# Replacements in a minibinder against an IstB-like ATP-binding protein

The target, an IstB-like ATP-binding domain-containing protein from Streptosporangiaceae: MTDDPNGLAEWHAERRRKRVADFHARRPVRLRTSGQLHPDIAEWGSRLFDHTAGNLILLGPTGTGKSWSTWEVMERTLKAGYMGEIAMRSQAEWQEIVGPPADREGLAKMRDVDVLALDDFGTFRAEEWQRELLLPVIDARWANGRPTIITTNLPELGERLGPRIASRLADNATAVALGGPDLRAGR

The starting 69-residue minibinder: MSALEIKIYEDDGRLVIEVKNDKVTVEARRRDDGTYRVRVRDDGKLVLDEILDKDELNDFLIRMIAPMR

Structure prediction before any mutation:
């Protein structure tokens, strides 16, 4: 078998390089550091390729690398050839999309991208109207098996976003606790 | 270790958070005063039954999930 019939392998390599470069350009500078990715998070990323990844829930105190891990796993997945669309949303970006006024295109993109990442999701006070805008997004993602990554606090997720949104996000999720400094290392 | 499962739901108007694998089950049930009754079962045997506030519960769940992975 030839390595590049009709130039398809080179075309795919060029697309992958561009996708990785564009993703890296959006990655916050402070999060571009090298580091060790938690093996359970890396395992989750590998399951995107056969469509068996559920949601990913990252837990742990501030400063334990939750945001870094979210960006790192997705960048590594893109480098490995993942072709799905990815949207990364900070808390401020996500809240701006909800409004007021609601950004209908932003909400539709959150609903429809193959992988959505939401930083500090569930750690803000959500009003009922905000939950009403969010539920259709989360429910459609759940119904269509579109993985969502969240960084959160489980009691606050349930209390602030309500049991319906929380239930959808937790369903078939991979949960990873990024421990505080020194819990396992004695530092 | 088997897959870790998280369930978050409402039972009789009260928030419930469950975290479990094939050996350990953690159930946190929210009480009217905003604290949580936390019960841990190890192979079905109740080994912890405590009242924690929300911050204590969050810390407890993080600590339990790390070894349950």
């Amino acid at each position: 078998m030839t390595d590049d019939p009709n130039g398809l392998a080179e075309w795919h390599a060029e697309r992958r390089r561009k996708r990785v470069a564009d993703f890296h350009a959006r990655r916050p500078v402070r999060l571009r550091t090298s580091g060790q990715l938690h093996p359970d998070i890396a395992e989750w990323g590998s399951r995107l390729f056969d469509h068996t990844a559920g949601n990913l829930i990252l837990l742990g105190p501030t400063g334990t690398g939750k945001s870094w891990s979210t960006w790192e796993v997705m960048e590594r997945t893109l480098k490995a050839g993942y072709m799905g669309e990815i949207a990364m949303r900070s808390q401020a970006e996500w809240q701006e999309i909800v409004g007021p006024p609601a950004d209908r295109e932003g909400l539709a993109k959150m609903r429809d991208v193959d992988v959505l990442a939401l930083d500090d999701f569930g750690t803000f006070r959500a009003e009922e109207w905000q939950r009403e805008l969010l539920l259709p997004v989360i429910d459609a993602r759940w119904a269509n098996g579109r993985p969502t990554i969240i960084t959160t606090n489980l009691p606050e997720l349930g209390e602030r976003l309500g049991p319906r949104i929380a239930s959808r996000l937790a369903d078939n999720a991979t949960a990873v606790a990024l421990g505080g400094p020194d819990l396992r290392a004695g530092r | 270790m088997s897959a870790l499962e998280i369930k978050i739901y409402e039972d009789d108007g009260r928030l419930v958070i469950e975290v479990k694998n094939d050996k350990v089950t953690v159930e946190a049930r929210r009480r009217d005063d905003g604290t949580y009754r936390v019960r841990v079962r190890d192979d079905g045997k109740l080994v912890l039954d405590e009242i924690l506030d929300k911050d204590e519960l969050n810390d407890f769940l993080i600590r339990m999930i790390a070894p349950m992975r």

The target site combines a helical stretch, including Leu154, Pro155, Glu159, Ala166 and Ala170, with a strand carrying Ala175 to Ala177. The binder meets it with several strands and a helix. All structures and binding effects here are computed estimates that await experimental confirmation. Each design modifies the running best, initially the starting sequence, and is compared with it.

Design 1. I6V/K54A shortens two binder side chains. Strand residue Ile6 rests on the target's Ala170 and Ala175, while helical Lys54 touches Pro155 and Glu156 and salt-bridges to Glu159. Predicted binding drops, and no reliable pose emerges. The lost charge pair may be responsible, but the replacements are not separated.

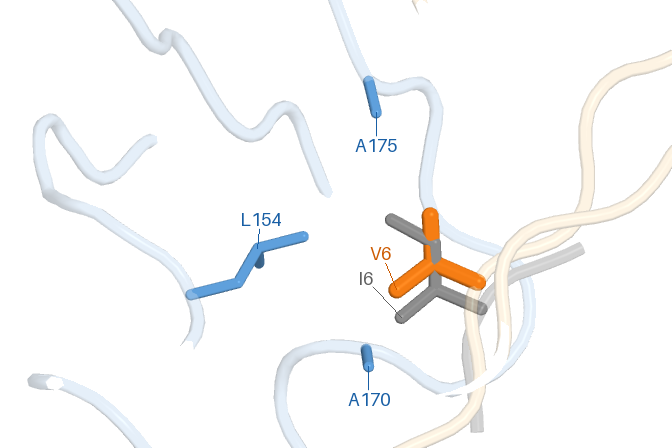
I6V beside target Leu154, Ala170 and Ala175, with the old side chain gray, the new one orange and target residues blue. In every panel, a dashed line is a polar contact in that particular model; the discussion ignores those that don't recur across predictions.

Design 2. E5I/P67R changes the binder's first strand and helix, at positions without lasting target contact. The pair makes for a better predicted binder and enters the running best. Ile5 stays off the target, and Arg67 only grazes target Leu183. The binder's own fold may benefit, since isoleucine suits strands and proline disrupts helices.

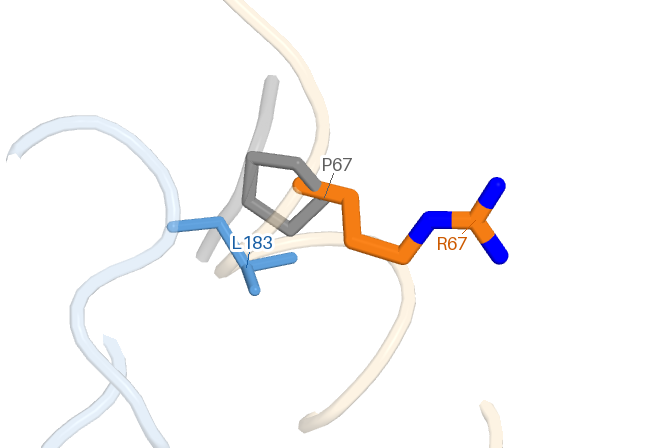
P67R near target Leu183.

Design 3. R30I/N58S/R69E alters three polar binder residues. Strand residue Arg30 salt-bridges to target Glu159, helical Asn58 hydrogen-bonds to Asn153 and touches Pro155, and terminal Arg69 has no stable contact in the running best. In the model, this appears to compromise binding severely. No dependable pose remains. Losing the salt bridge or hydrogen bond could matter, as could the more negative charge.

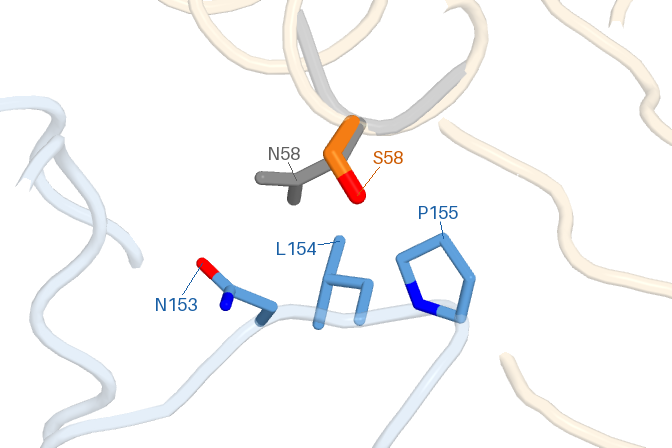
N58S, laid onto the earlier pose, with target Asn153, Leu154 and Pro155.

Design 4. L15D/L61F replaces two binder leucines: Leu15, on the second strand against target Gly158 and Glu159, and Leu61, on the helix against Leu154 and Pro155. The variant shows a large loss in predicted affinity and cannot be placed with confidence. Aspartate may repel Glu159, phenylalanine may crowd the interface, or both.

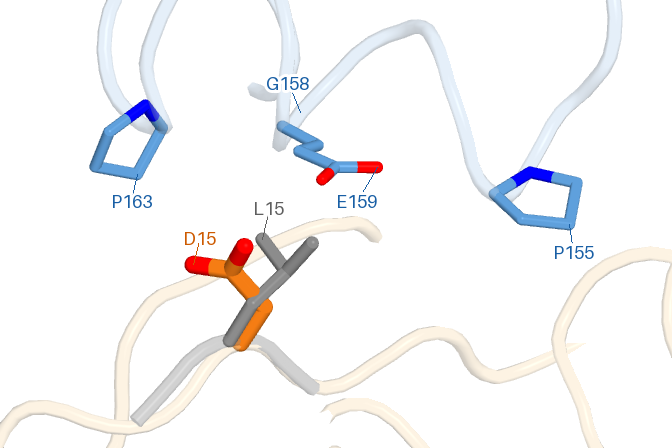
L15D with target Pro155, Gly158, Glu159 and Pro163.

Design 5. I6V/I51T/I65V trims three binder isoleucines. Ile6 touches target Leu154, Ala170 and Ala175, strand residue Ile51 has no regular partner, and helical Ile65 lies against Ala177. Predicted binding rises, and all three are carried forward. Val6 gives up Ala175 and Thr51 remains off the target, while Val65 meets Leu59, Ala175, Val176 and Ala177. The shorter side chain may let the helix settle against the target's strand, though its contribution is not isolated.

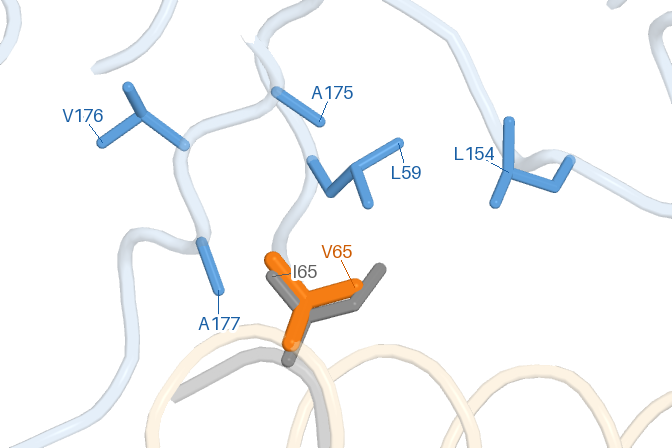
I65V with target Leu59, Leu154, Ala175, Val176 and Ala177.

Design 6. V6R puts a long, charged side chain where the binder's Val6 contacts target Leu154 and Ala170. It makes for a much worse predicted binder. Arg6 hydrogen-bonds to target Asn172 instead. The binder's Ala3 and Ile5 pick up contacts, while its Leu15 leaves Glu159. Arginine probably cannot fit this nonpolar patch without rearranging the interface.

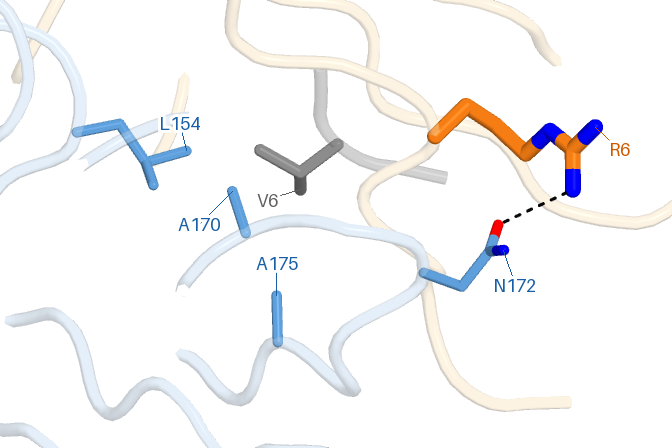
V6R with target Leu154, Ala170, Asn172 and Ala175.

Design 7. L57K changes the binder's helical Leu57, which lies against target Pro155. By the calculations, it appears to weaken binding greatly, leaving no trustworthy pose. A proline ring offers a nonpolar surface, and burying lysine's charge against it is probably costly.

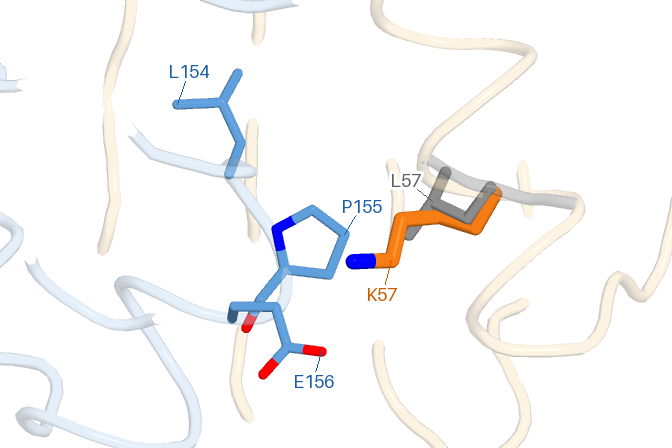
L57K, laid onto the earlier pose, with target Leu154, Pro155 and Glu156.

Design 8. L61M/A66R changes the binder's helix, where Leu61 covers target Leu154 and Pro155 and Ala66 just brushes Ala177. The result is a loss in predicted affinity. Met61 holds no consistent contact, whereas Arg66 leans on Ala177 and hydrogen-bonds to the backbone of target Leu178 and Gly179. These peripheral bonds may not repay the lost central packing.

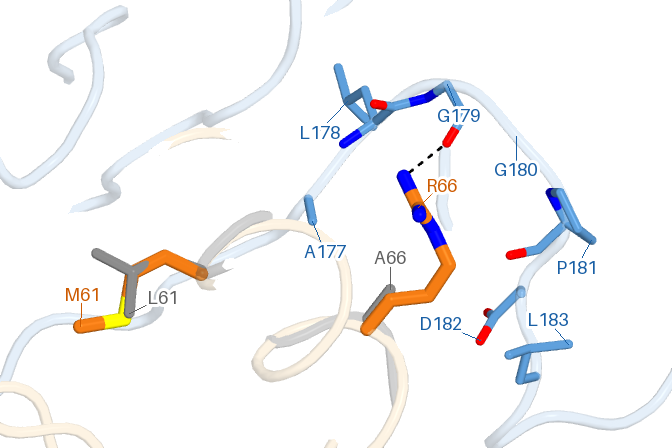
A66R and L61M, with target residues Ala177 through Leu183.

Design 9. V6A/I8L/A66V varies three nonpolar binder residues. Val6 touches target Leu154 and Ala170, its strand neighbor Ile8 touches Ala166 and Ala170, and Ala66 skims Ala177. Predicted binding drops sharply, and the pose shifts. Ala6 forms backbone hydrogen bonds with target Asn172 and Ala173, Leu8 keeps the old partners and adds a backbone bond to Ala170, and Val66 still only skims Ala177. The binder's Leu15 loses Glu159, and its Val65 loses Leu59 and Ala175. The new bonds seem to come at the expense of side-chain fit.

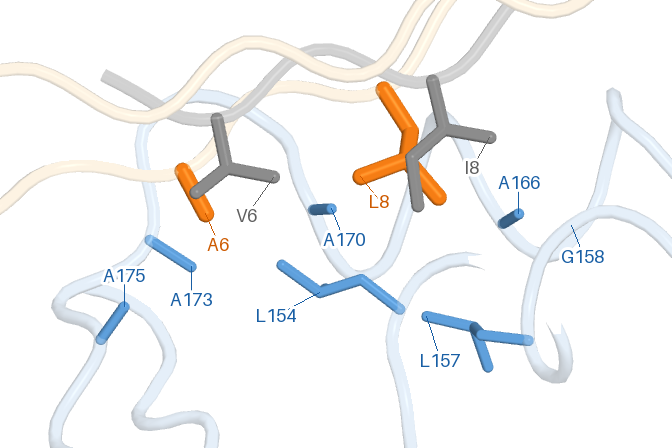
I8L and V6A, with target residues including Leu154, Ala166, Ala170 and Ala173.

Design 10. Y36F removes the hydroxyl from the binder's Tyr36, a fourth-strand residue that hydrogen-bonds to target Glu159. This makes for a worse predicted binder. Phe36 only grazes Pro155 and Glu159, and a salt bridge from binder Lys54 to Glu156 also disappears. Since the ring remains, the hydroxyl's bond is the likely loss.

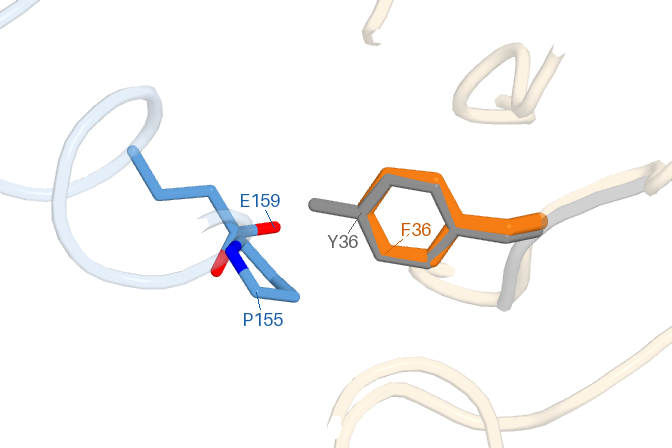
Y36F with target Pro155 and Glu159.

Design 11. R69A shortens the binder's last residue, which in the running best salt-bridges to target Asp40 and hydrogen-bonds to the backbone of Ala175. It appears roughly neutral for predicted binding and is not kept. Ala69 makes only glancing contact with target Asp40 and Arg184. Bonds from an exposed, probably mobile terminus may be worth little.

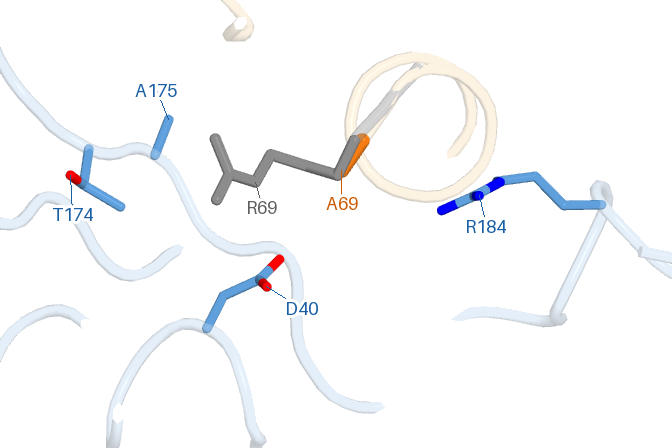
R69A with target Asp40, Thr174, Ala175 and Arg184.

Design 12. I17W enlarges the binder's Ile17, which sits on the second strand against target Pro155. The variant suffers a large loss in predicted affinity, with no convincing pose. Tryptophan is also hydrophobic, so its bulk is the likely problem.

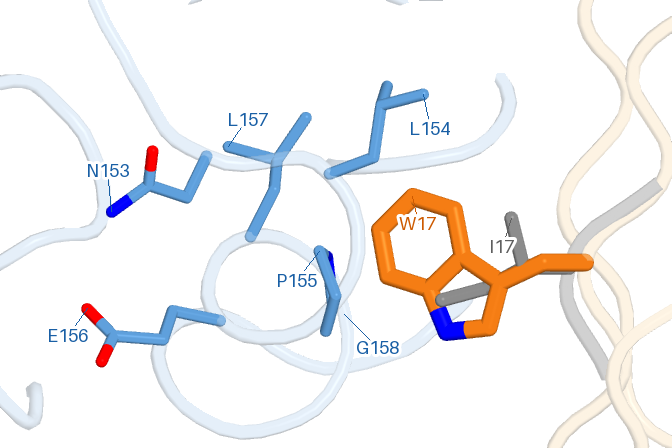
I17W with target residues Asn153 through Gly158.

Design 13. Y9G removes a side chain from the binder's first strand that only brushes target Pro163. Predicted binding stays about level, and the running best keeps Tyr9. Gly9 brushes Pro163 too. Elsewhere, binder Ile8 gains a backbone hydrogen bond to Ser167, Asn58 switches its bond from Asn153 to Glu156, Lys54 loses its bridge to Glu156, and Val65 leaves Val176. The ring apparently adds little.

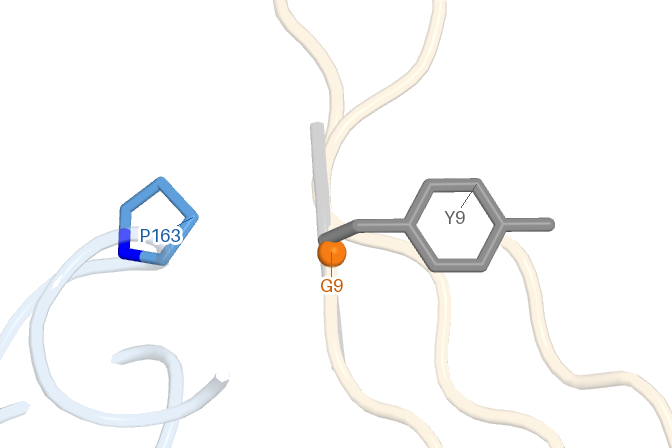
Y9G near target Pro163.

Design 14. I8L/L57M reshapes the binder's Ile8, against target Ala166 and Ala170, and its Leu57, against Pro155. The pair makes for a worse predicted binder. Leu8 keeps Ala166 but trades Ala170 for Leu154 and Leu157, and Met57 retains Pro155. Binder Leu61 loses Pro155, and Val65 loses Val176. Shape seems to matter even among similar hydrophobic residues, though either replacement could be responsible.

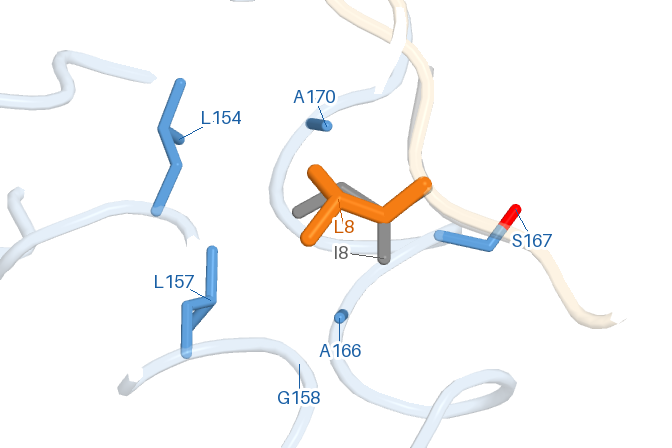
I8L with target residues including Leu154, Leu157, Ala166 and Ala170.

Design 15. V6I/T51I/R67A restores two binder isoleucines and shortens Arg67. Val6 contacts target Leu154 and Ala170, while Thr51 and Arg67 lack lasting partners. In the model the set appears about neutral for binding, and it is not kept. Ile6 regains Ala175, positions 51 and 67 stay off the target, and binder Val65 loses Val176. Position 6 apparently accepts either residue, which indirectly points to Val65 in design 5 and to Lys54 in design 1.

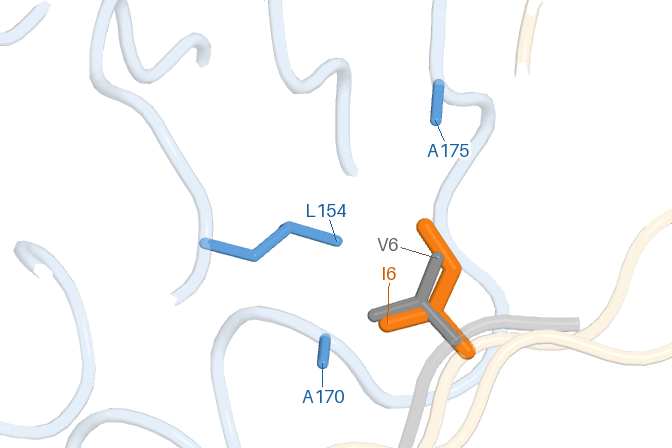
V6I with target Leu154, Ala170 and Ala175.

Design 16. E50K reverses a charge on the binder's fifth strand, where Glu50 has no regular target contact. The variant shows a gain in predicted affinity and becomes the running best. Lys50 has no such contact either, so direct interactions do not explain the gain. A less negative binder might better suit the site's glutamates.

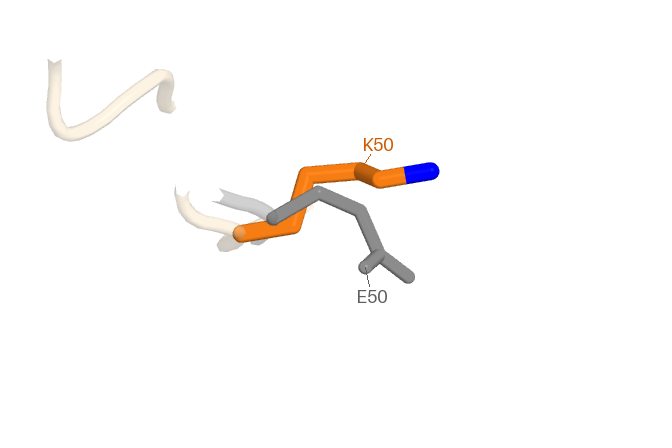
E50K, with no target residue close enough to draw.

Design 17. I8A/A66I shrinks the binder's Ile8, which covers target Ala166 and Ala170, and enlarges its Ala66, which skims Ala177. Predicted binding drops steeply, and no reliable pose is found. Ala8 may leave a cavity, and Ile66 may crowd the helix's contact with the target.

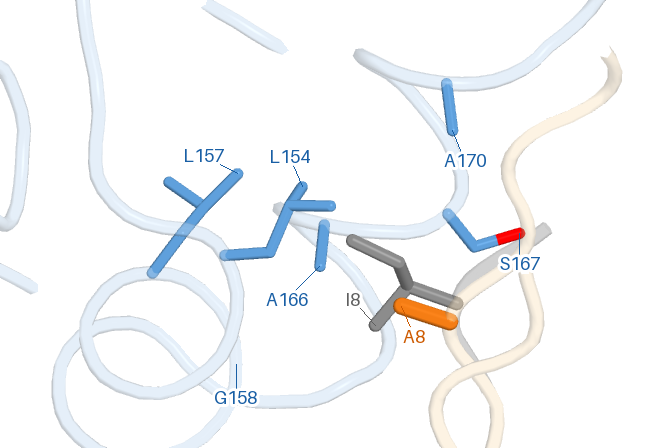
I8A with target residues including Leu154, Leu157, Ala166 and Ala170.

The best design overall is design 16, carrying E5I/I6V/E50K/I51T/I65V/P67R. It has a confidently modelled interface and is predicted to bind far better than the start.

Its sequence: MSALIVKIYEDDGRLVIEVKNDKVTVEARRRDDGTYRVRVRDDGKLVLDKTLDKDELNDFLIRMVARMR

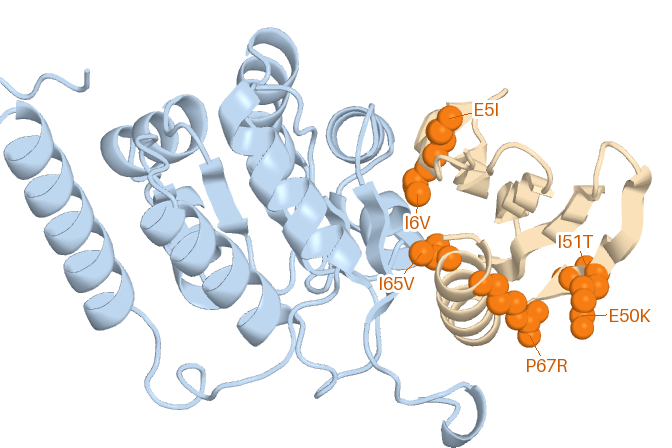
The final complex, with the target pale blue, the binder pale orange and side chains that differ from the start as orange spheres.

The predictions favor medium-sized, branched hydrophobic residues over the target's nonpolar surface: valine or isoleucine at binder position 6 and isoleucine at 8 around Ala170, leucine at 15 over Gly158, and isoleucine at 17 with leucines at 57 and 61 around Leu154 and Pro155. Valine at 65 appears to suit the target's strand. They also favor surrounding target Glu159 with hydrogen-bond donors and positive charge from binder Tyr36, Arg30 and Lys54, and keeping Asn58 near Asn153. Many of these preferences rest on combined replacements, so they are tentative.

The predictions disfavor charge at binder positions 6 and 57, tryptophan at 17 and loss of the Tyr36 hydroxyl. Positions 9 and 69 look tolerant, and positions away from the target, such as 50, can still help. Extra hydrogen bonds are not expected to pay off when the central packing is disturbed.